The target is a bacterial HEPN AbiU2-like domain-containing protein.

Target sequence: MAQFTVAHNDAADIDQLERLIADRTEATMFKLARVEYQHALYSASFAQYRQAHISLRLFFELSLCCILFSAHEIDIRLWLKDQKDSNWQSIINEQNGVFSKHFVGAFFEEMKEHCDQYRSLAKTLYRECSEFVHGNRQSYEGIDTEISYNPDVLEAWADRADTARLIVKFAFICRHLRDASAEVKNELEDLVLEGFGDLAPIQAIFED

Starting minibinder sequence: MTKEEAKERLLEAAEELHNHSQSEDSGDLAKLNSLIEALVEAVEVAREDFGVSDEEINEILKKALAN

The two are predicted to dock like this:
Amino acid sequence: MAQFTVAHNDAADIDQLERLIADRTEATMFKLARVEYQHALYSASFAQYRQAHISLRLFFELSLCCILFSAHEIDIRLWLKDQKDSNWQSIINEQNGVFSKHFVGAFFEEMKEHCDQYRSLAKTLYRECSEFVHGNRQSYEGIDTEISYNPDVLEAWADRADTARLIVKFAFICRHLRDASAEVKNELEDLVLEGFGDLAPIQAIFED
Amino acid sequence: MTKEEAKERLLEAAEELHNHSQSEDSGDLAKLNSLIEALVEAVEVAREDFGVSDEEINEILKKALAN
Repeated sequence: MAQFTVAHNDAADIDQLERLIADRTEATMFKLARVEYQHALYSASFAQYRQAHISLRLFFELSLCCILFSAHEIDIRLWLKDQKDSNWQSIINEQNGVFSKHFVGAFFEEMKEHCDQYRSLAKTLYRECSEFVHGNRQSYEGIDTEISYNPDVLEAWADRADTARLIVKFAFICRHLRDASAEVKNELEDLVLEGFGDLAPIQAIFED
Repeated sequence: MTKEEAKERLLEAAEELHNHSQSEDSGDLAKLNSLIEALVEAVEVAREDFGVSDEEINEILKKALAN
């Protein structure tokens, strides 16, 4: 229960990230991700845990794809025309994905040493959510109609939601923080320090 | 407050959230978040303070969605 309250209350961070990129071409993709997060919270509230994991995975994939496409203008324009889909393997690609040293190094070089940790965490989270989507044909009838309250499952979902938001924030920070104006850095300070204040590159941004 | 009153408050919170999700202004995220918080609190109170079982919560949530 306490973890679900935290997952709900931290939706304000998602709103702040949306405002950060509001004038960018890819902002529409993140608006859809935000809607999926709200659908996930709704489903979890009604003990519809499979749906809650499906929506959480969509939030996660769309949020990270938004960061990937922030550096790929053609890709975002084709996506807006329904001529390109998000692709998980492209998002997590070791050479050119959002957690690659290549991508992170282009925008926030000092964060490169943390890439592998967050890439690994993202892959684990995506796999865990996907097991609810693909793994159990026996529960097919239950998926559409079954409500089965279980506080342990709810807590596990909330932990995954917290992890998803943390990883999404990491991707946004790597993409946007280093080159942000002093005003924008000040606006983001509390959001960034809450999850990343122990990272030396982050401390360097805010120590002066 | 009694166990039955806690169950009724839980049902009311769930029905209000469900009705909002079906309404034309379901995109009001502040209202949605407030209703989710109310439902989560009602579940916690029912469980922790009044001994409402997981099975009883399940039936209440199903009843709200059947509305």

All structures and outcomes here are computed predictions, not experimental measurements.

## Trial 1: positions 47 and 64

Mutating the binder's arginine 47 to glutamine and alanine 64 to arginine is predicted to lower affinity relative to the reference, the best design so far (here the starting sequence). Arg47 lies against target Tyr149 and Pro151, while Ala64 grazes target Phe46. The variant cannot be placed reliably, and neither mutation can be singled out.

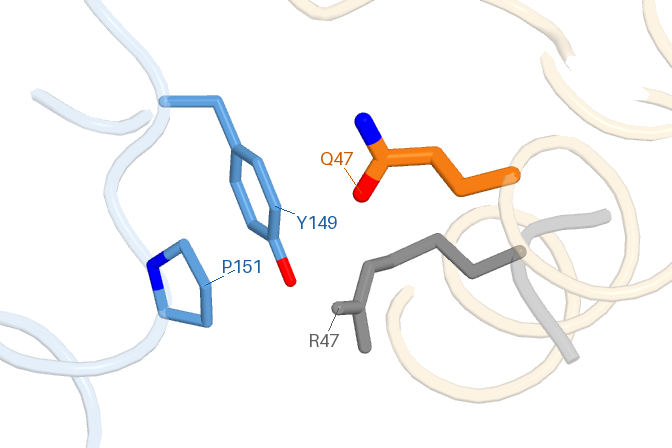
Arginine 47 to glutamine near target Tyr149 and Pro151, with the old side chain gray, the new one orange and target residues blue. These views use one predicted model apiece and draw its polar contacts as dashes; the discussion ignores those that don't recur across predictions.

## Trial 2: position 40

Valine 40 to phenylalanine, in the binder's second helix, is predicted to strengthen binding. Valine reaches only target Phe4, whereas the ring also meets target Ser45 and Leu154, probably filling a largely nonpolar space. This variant becomes the reference.

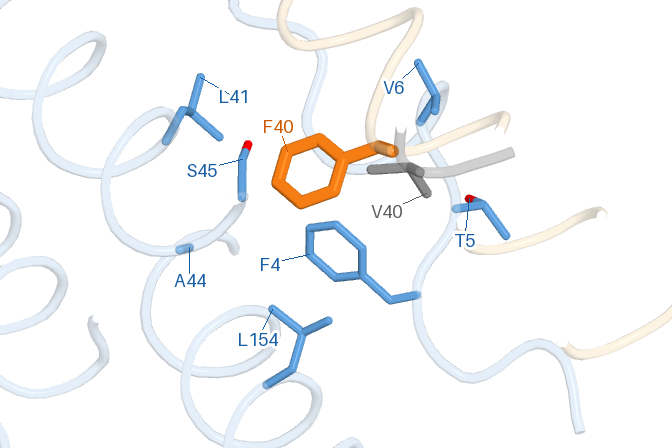
Valine 40 to phenylalanine among target Phe4, Leu41, Ser45 and Leu154.

## Trial 3: position 44

Under glutamate 44 to valine, modelled binding is essentially preserved. The glutamate only brushes target Ala2, Gln3 and Phe4, and valine makes no lasting contact, suggesting a peripheral position. The reference stands.

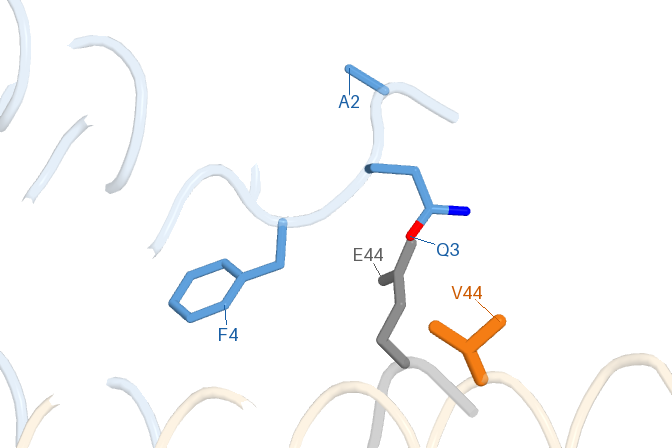
Glutamate 44 to valine near target Ala2, Gln3 and Phe4.

## Trial 4: position 58

For asparagine 58 to phenylalanine, the prediction is a large loss against the reference. From the binder's third helix, Asn58 hydrogen-bonds to the backbone of target Ile147, Ser148 and Tyr149. Phenylalanine cannot make these side-chain bonds, a plausible cause, although the variant yields no dependable structure to inspect.

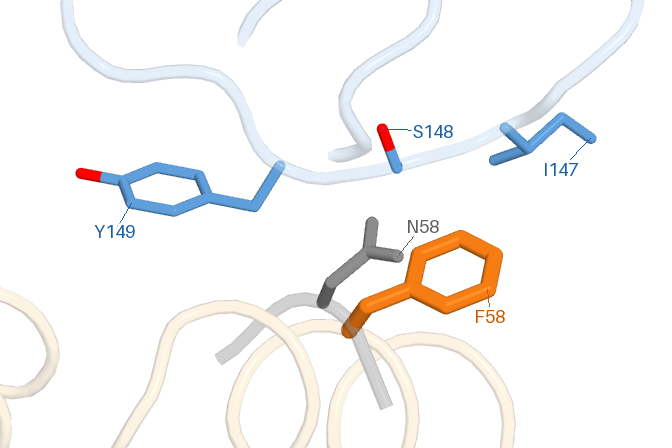
Asparagine 58 to phenylalanine beside target Ile147, Ser148 and Tyr149.

## Trial 5: positions 21 and 29

Serine 21 to methionine with leucine 29 to phenylalanine brings no clear predicted change, and the reference stays. Met21 keeps the contact with target Tyr42 but gives up serine's hydrogen bond. Phe29 adds target Val35 to leucine's partners, Arg34 and Gln38. The effects may be small or may cancel.

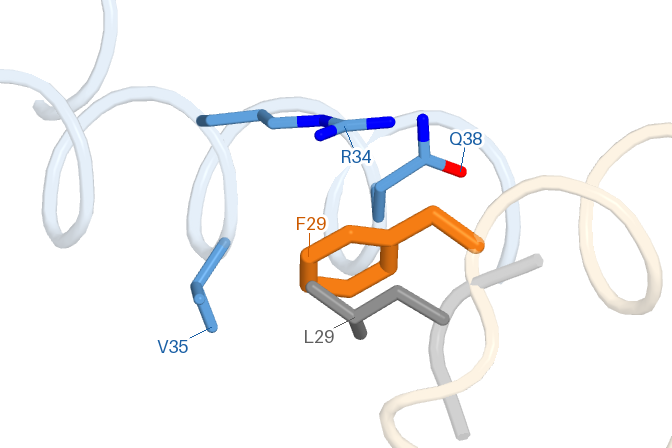
Leucine 29 to phenylalanine with target Arg34, Val35 and Gln38.

## Trial 6: positions 14 and 57

Alanine 14 to methionine with isoleucine 57 to alanine gives a large predicted loss of affinity. In the reference, Ala14 meets target Phe46 and Ile57 meets target Tyr149. Crowding the first ring or uncovering the second could be responsible, but the variant's placement is too uncertain to tell.

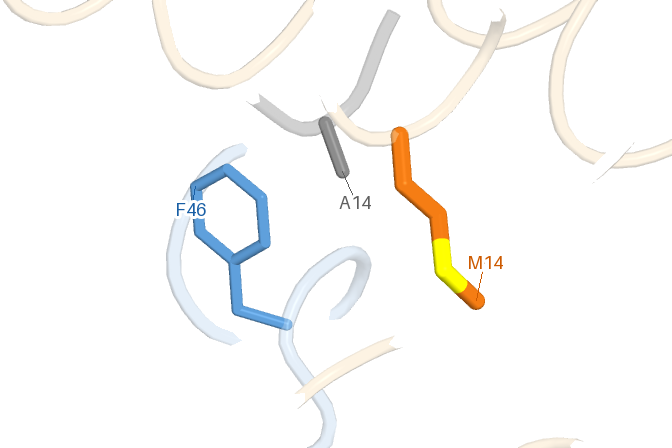
Alanine 14 to methionine beside target Phe46.

## Trial 7: positions 44 and 58

Glutamate 44 to proline with asparagine 58 to tyrosine is predicted to weaken binding greatly. Tyr58 touches target Ala47 and residues 147 to 149 without asparagine's hydrogen bonds, and binder Arg47, Lys62 and Leu65 lose contacts with that loop. Pro44 hardly reaches the target but may distort the second helix, so the cause remains ambiguous.

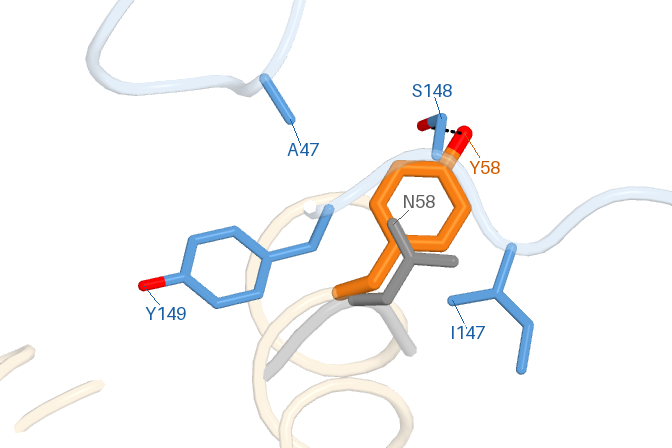
Asparagine 58 to tyrosine with target Ala47, Ile147, Ser148 and Tyr149.

## Trial 8: position 33

Under asparagine 33 to leucine, modelled binding is greatly improved, making this the reference. Asparagine only skims the target, whereas leucine settles against target Ala11 and Leu41, a nonpolar patch that likely suits it better.

The binder also shifts. Its Leu32 reaches target Leu41, and the backbones of its loop residues Ser26 and Gly27 hydrogen-bond to target Gln38 and Arg34, respectively. Binder Asn58 loses its bonds to target Ile147 and Ser148, so these appear dispensable in this arrangement.

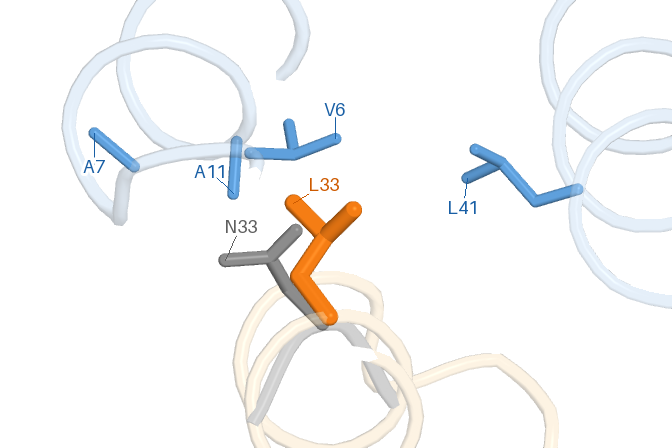
Asparagine 33 to leucine near target Ala7, Ala11 and Leu41, with the old binder laid onto the new pose.

## Trial 9: position 29

For leucine 29 to phenylalanine, now alone, the prediction is a loss against the reference. Leu29 by this stage sits among target Ala11, Ile14, Arg34 and Tyr37. The ring adds target Gln38 and Leu41, but binder Leu32 and Leu33 both lose target Leu41, and binder Gly27 loses its hydrogen bond. The added bulk seems to displace useful neighbors.

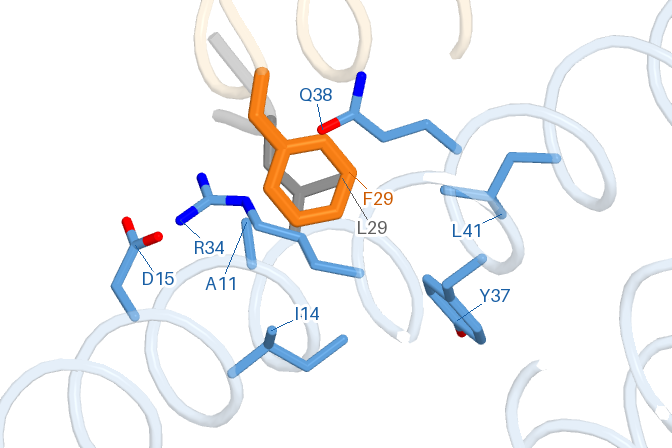
Leucine 29 to phenylalanine among target Ala11, Ile14, Arg34, Tyr37, Gln38 and Leu41.

## Trial 10: positions 33 and 57

Leucine 33 to methionine with isoleucine 57 to arginine is a large predicted regression. Met33 keeps target Leu41 but trades Ala11 for Ala7. Arg57 still meets target Tyr149, yet binder Val43 and Arg47 lose that ring. Either flexible replacement may fit less well than the branched original.

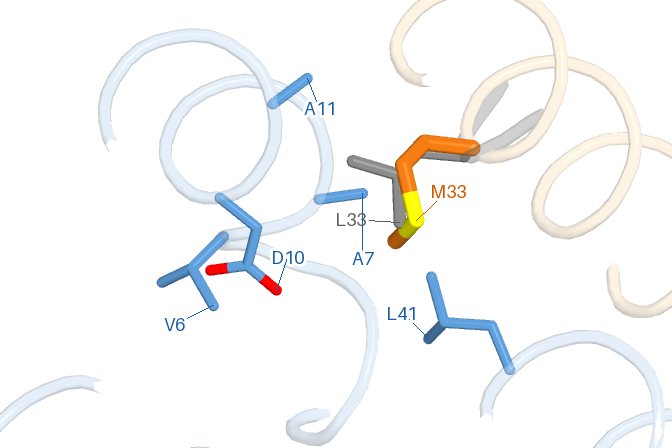
Leucine 33 to methionine with target Ala7, Asp10, Ala11 and Leu41.

## Trial 11: positions 21 and 32

Serine 21 to methionine with leucine 32 to asparagine gives a large predicted drop in affinity. Met21, like serine, rests against target Tyr42. Asn32 hydrogen-bonds to target Gln38 but gives up leucine's packing with Gln38 and Leu41. The binder also loses both loop hydrogen bonds and Leu33's contact with target Leu41, which the new bond apparently cannot offset.

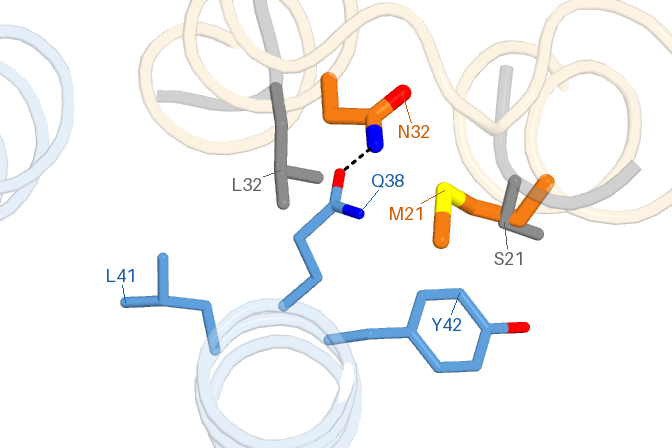
Leucine 32 to asparagine and serine 21 to methionine with target Gln38, Leu41 and Tyr42.

## Trial 12: position 14

Alanine 14 to tyrosine, in the binder's first helix, is predicted to weaken binding. Both residues touch target Phe46. New contacts form elsewhere, but binder His18 loses its hydrogen bond to target Tyr42, and binder Leu39 and Val43 lose target Ser45 and Tyr149, respectively. The ring is probably too large for this spot.

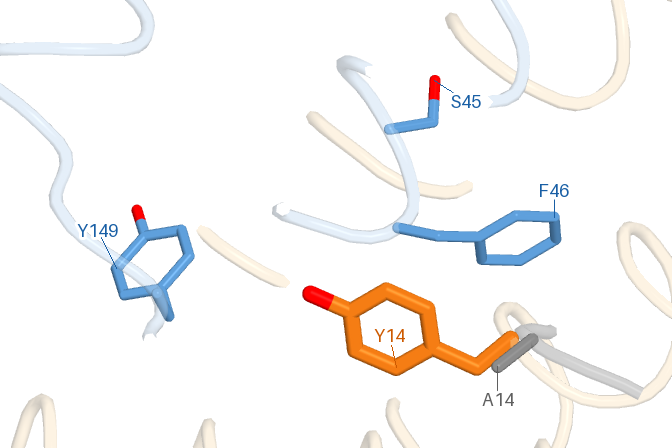
Alanine 14 to tyrosine near target Ser45, Phe46 and Tyr149.

## Trial 13: position 30

Under alanine 30 to methionine, modelled binding is about the same, and the reference is kept. Methionine lies against target His8 and Ala11, which alanine scarcely reaches, while binder Leu65 loses target Ile147. The extra contact brings no evident net benefit.

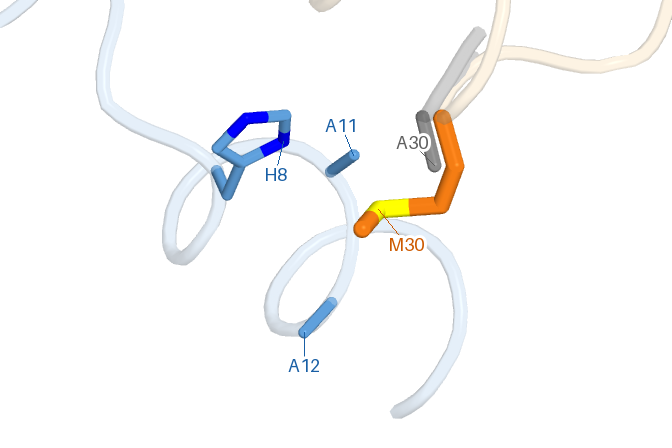
Alanine 30 to methionine near target His8, Ala11 and Ala12.

## Trial 14: position 32

For leucine 32 to asparagine alone, the prediction is a large loss against the reference. Asn32 leaves target Leu41 and only grazes target Gln38, and both hydrogen bonds from the binder's loop vanish again. This mutation is thus enough to account for trial 11, and leucine's nonpolar packing probably helps position the loop.

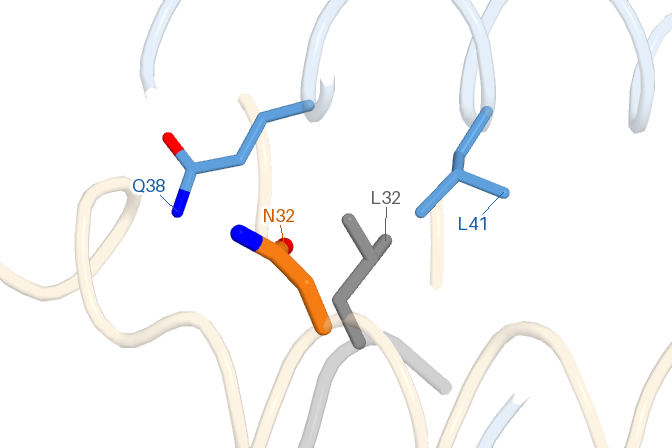
Leucine 32 to asparagine beside target Gln38 and Leu41.

## Trial 15: positions 21 and 36

Serine 21 to methionine with isoleucine 36 to valine is a predicted improvement and becomes the reference. Met21 keeps the contact with target Tyr42. Ile36 lies against target Phe4 and Leu41, whereas the smaller valine only brushes target Leu41 and Ser45. Binder Leu33 gains target Asp10. These contacts do not readily explain the gain, and neither mutation is tested alone.

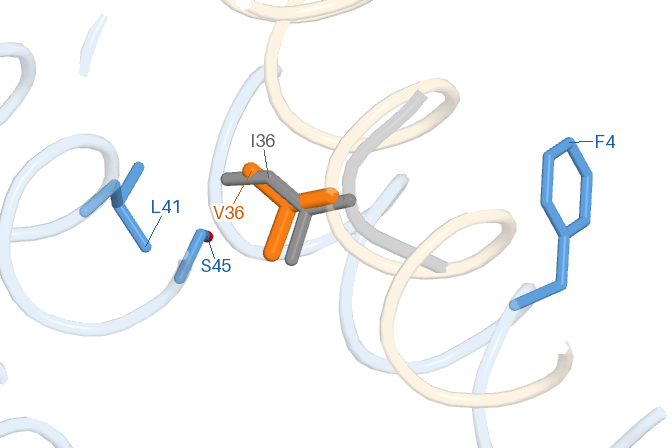
Isoleucine 36 to valine near target Phe4, Leu41 and Ser45.

## The final design

The best design carries Met21, Leu33, Val36 and Phe40. It has a confidently modelled interface and is predicted to bind far better than the starting sequence.

Final sequence: MTKEEAKERLLEAAEELHNHMQSEDSGDLAKLLSLVEALFEAVEVAREDFGVSDEEINEILKKALAN

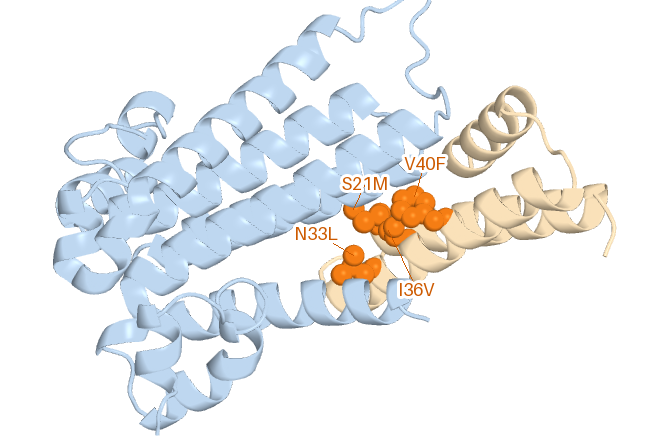
The final complex, with the target pale blue, the binder pale orange and side chains that differ from the start as orange spheres.

## What the target favors

The predictions favor nonpolar side chains of well-matched size along the binder's second helix: leucines at 32 and 33 against target Leu41, leucine at 29 near target Ala11 and Ile14, and phenylalanine at 40 toward target Ser45 and Leu154. Met21 and Val36 are favored only as a pair.

The predictions also favor keeping a small residue at binder position 14, facing target Phe46, and asparagine at 58, bonding to the backbone of target Tyr149. Binder Arg47 and Ile57 flank that tyrosine and seem worth retaining, although both are changed only in double mutants. Valine at 44 and methionine at 30 make little predicted difference.

The changes to avoid are a short polar side chain at binder position 32 and aromatic rings at 14, at 58 and, once Leu33 is present, at 29. In these models, added contacts tend not to help when they cost neighboring packing or the binder loop's hydrogen bonds to target Arg34 and Gln38.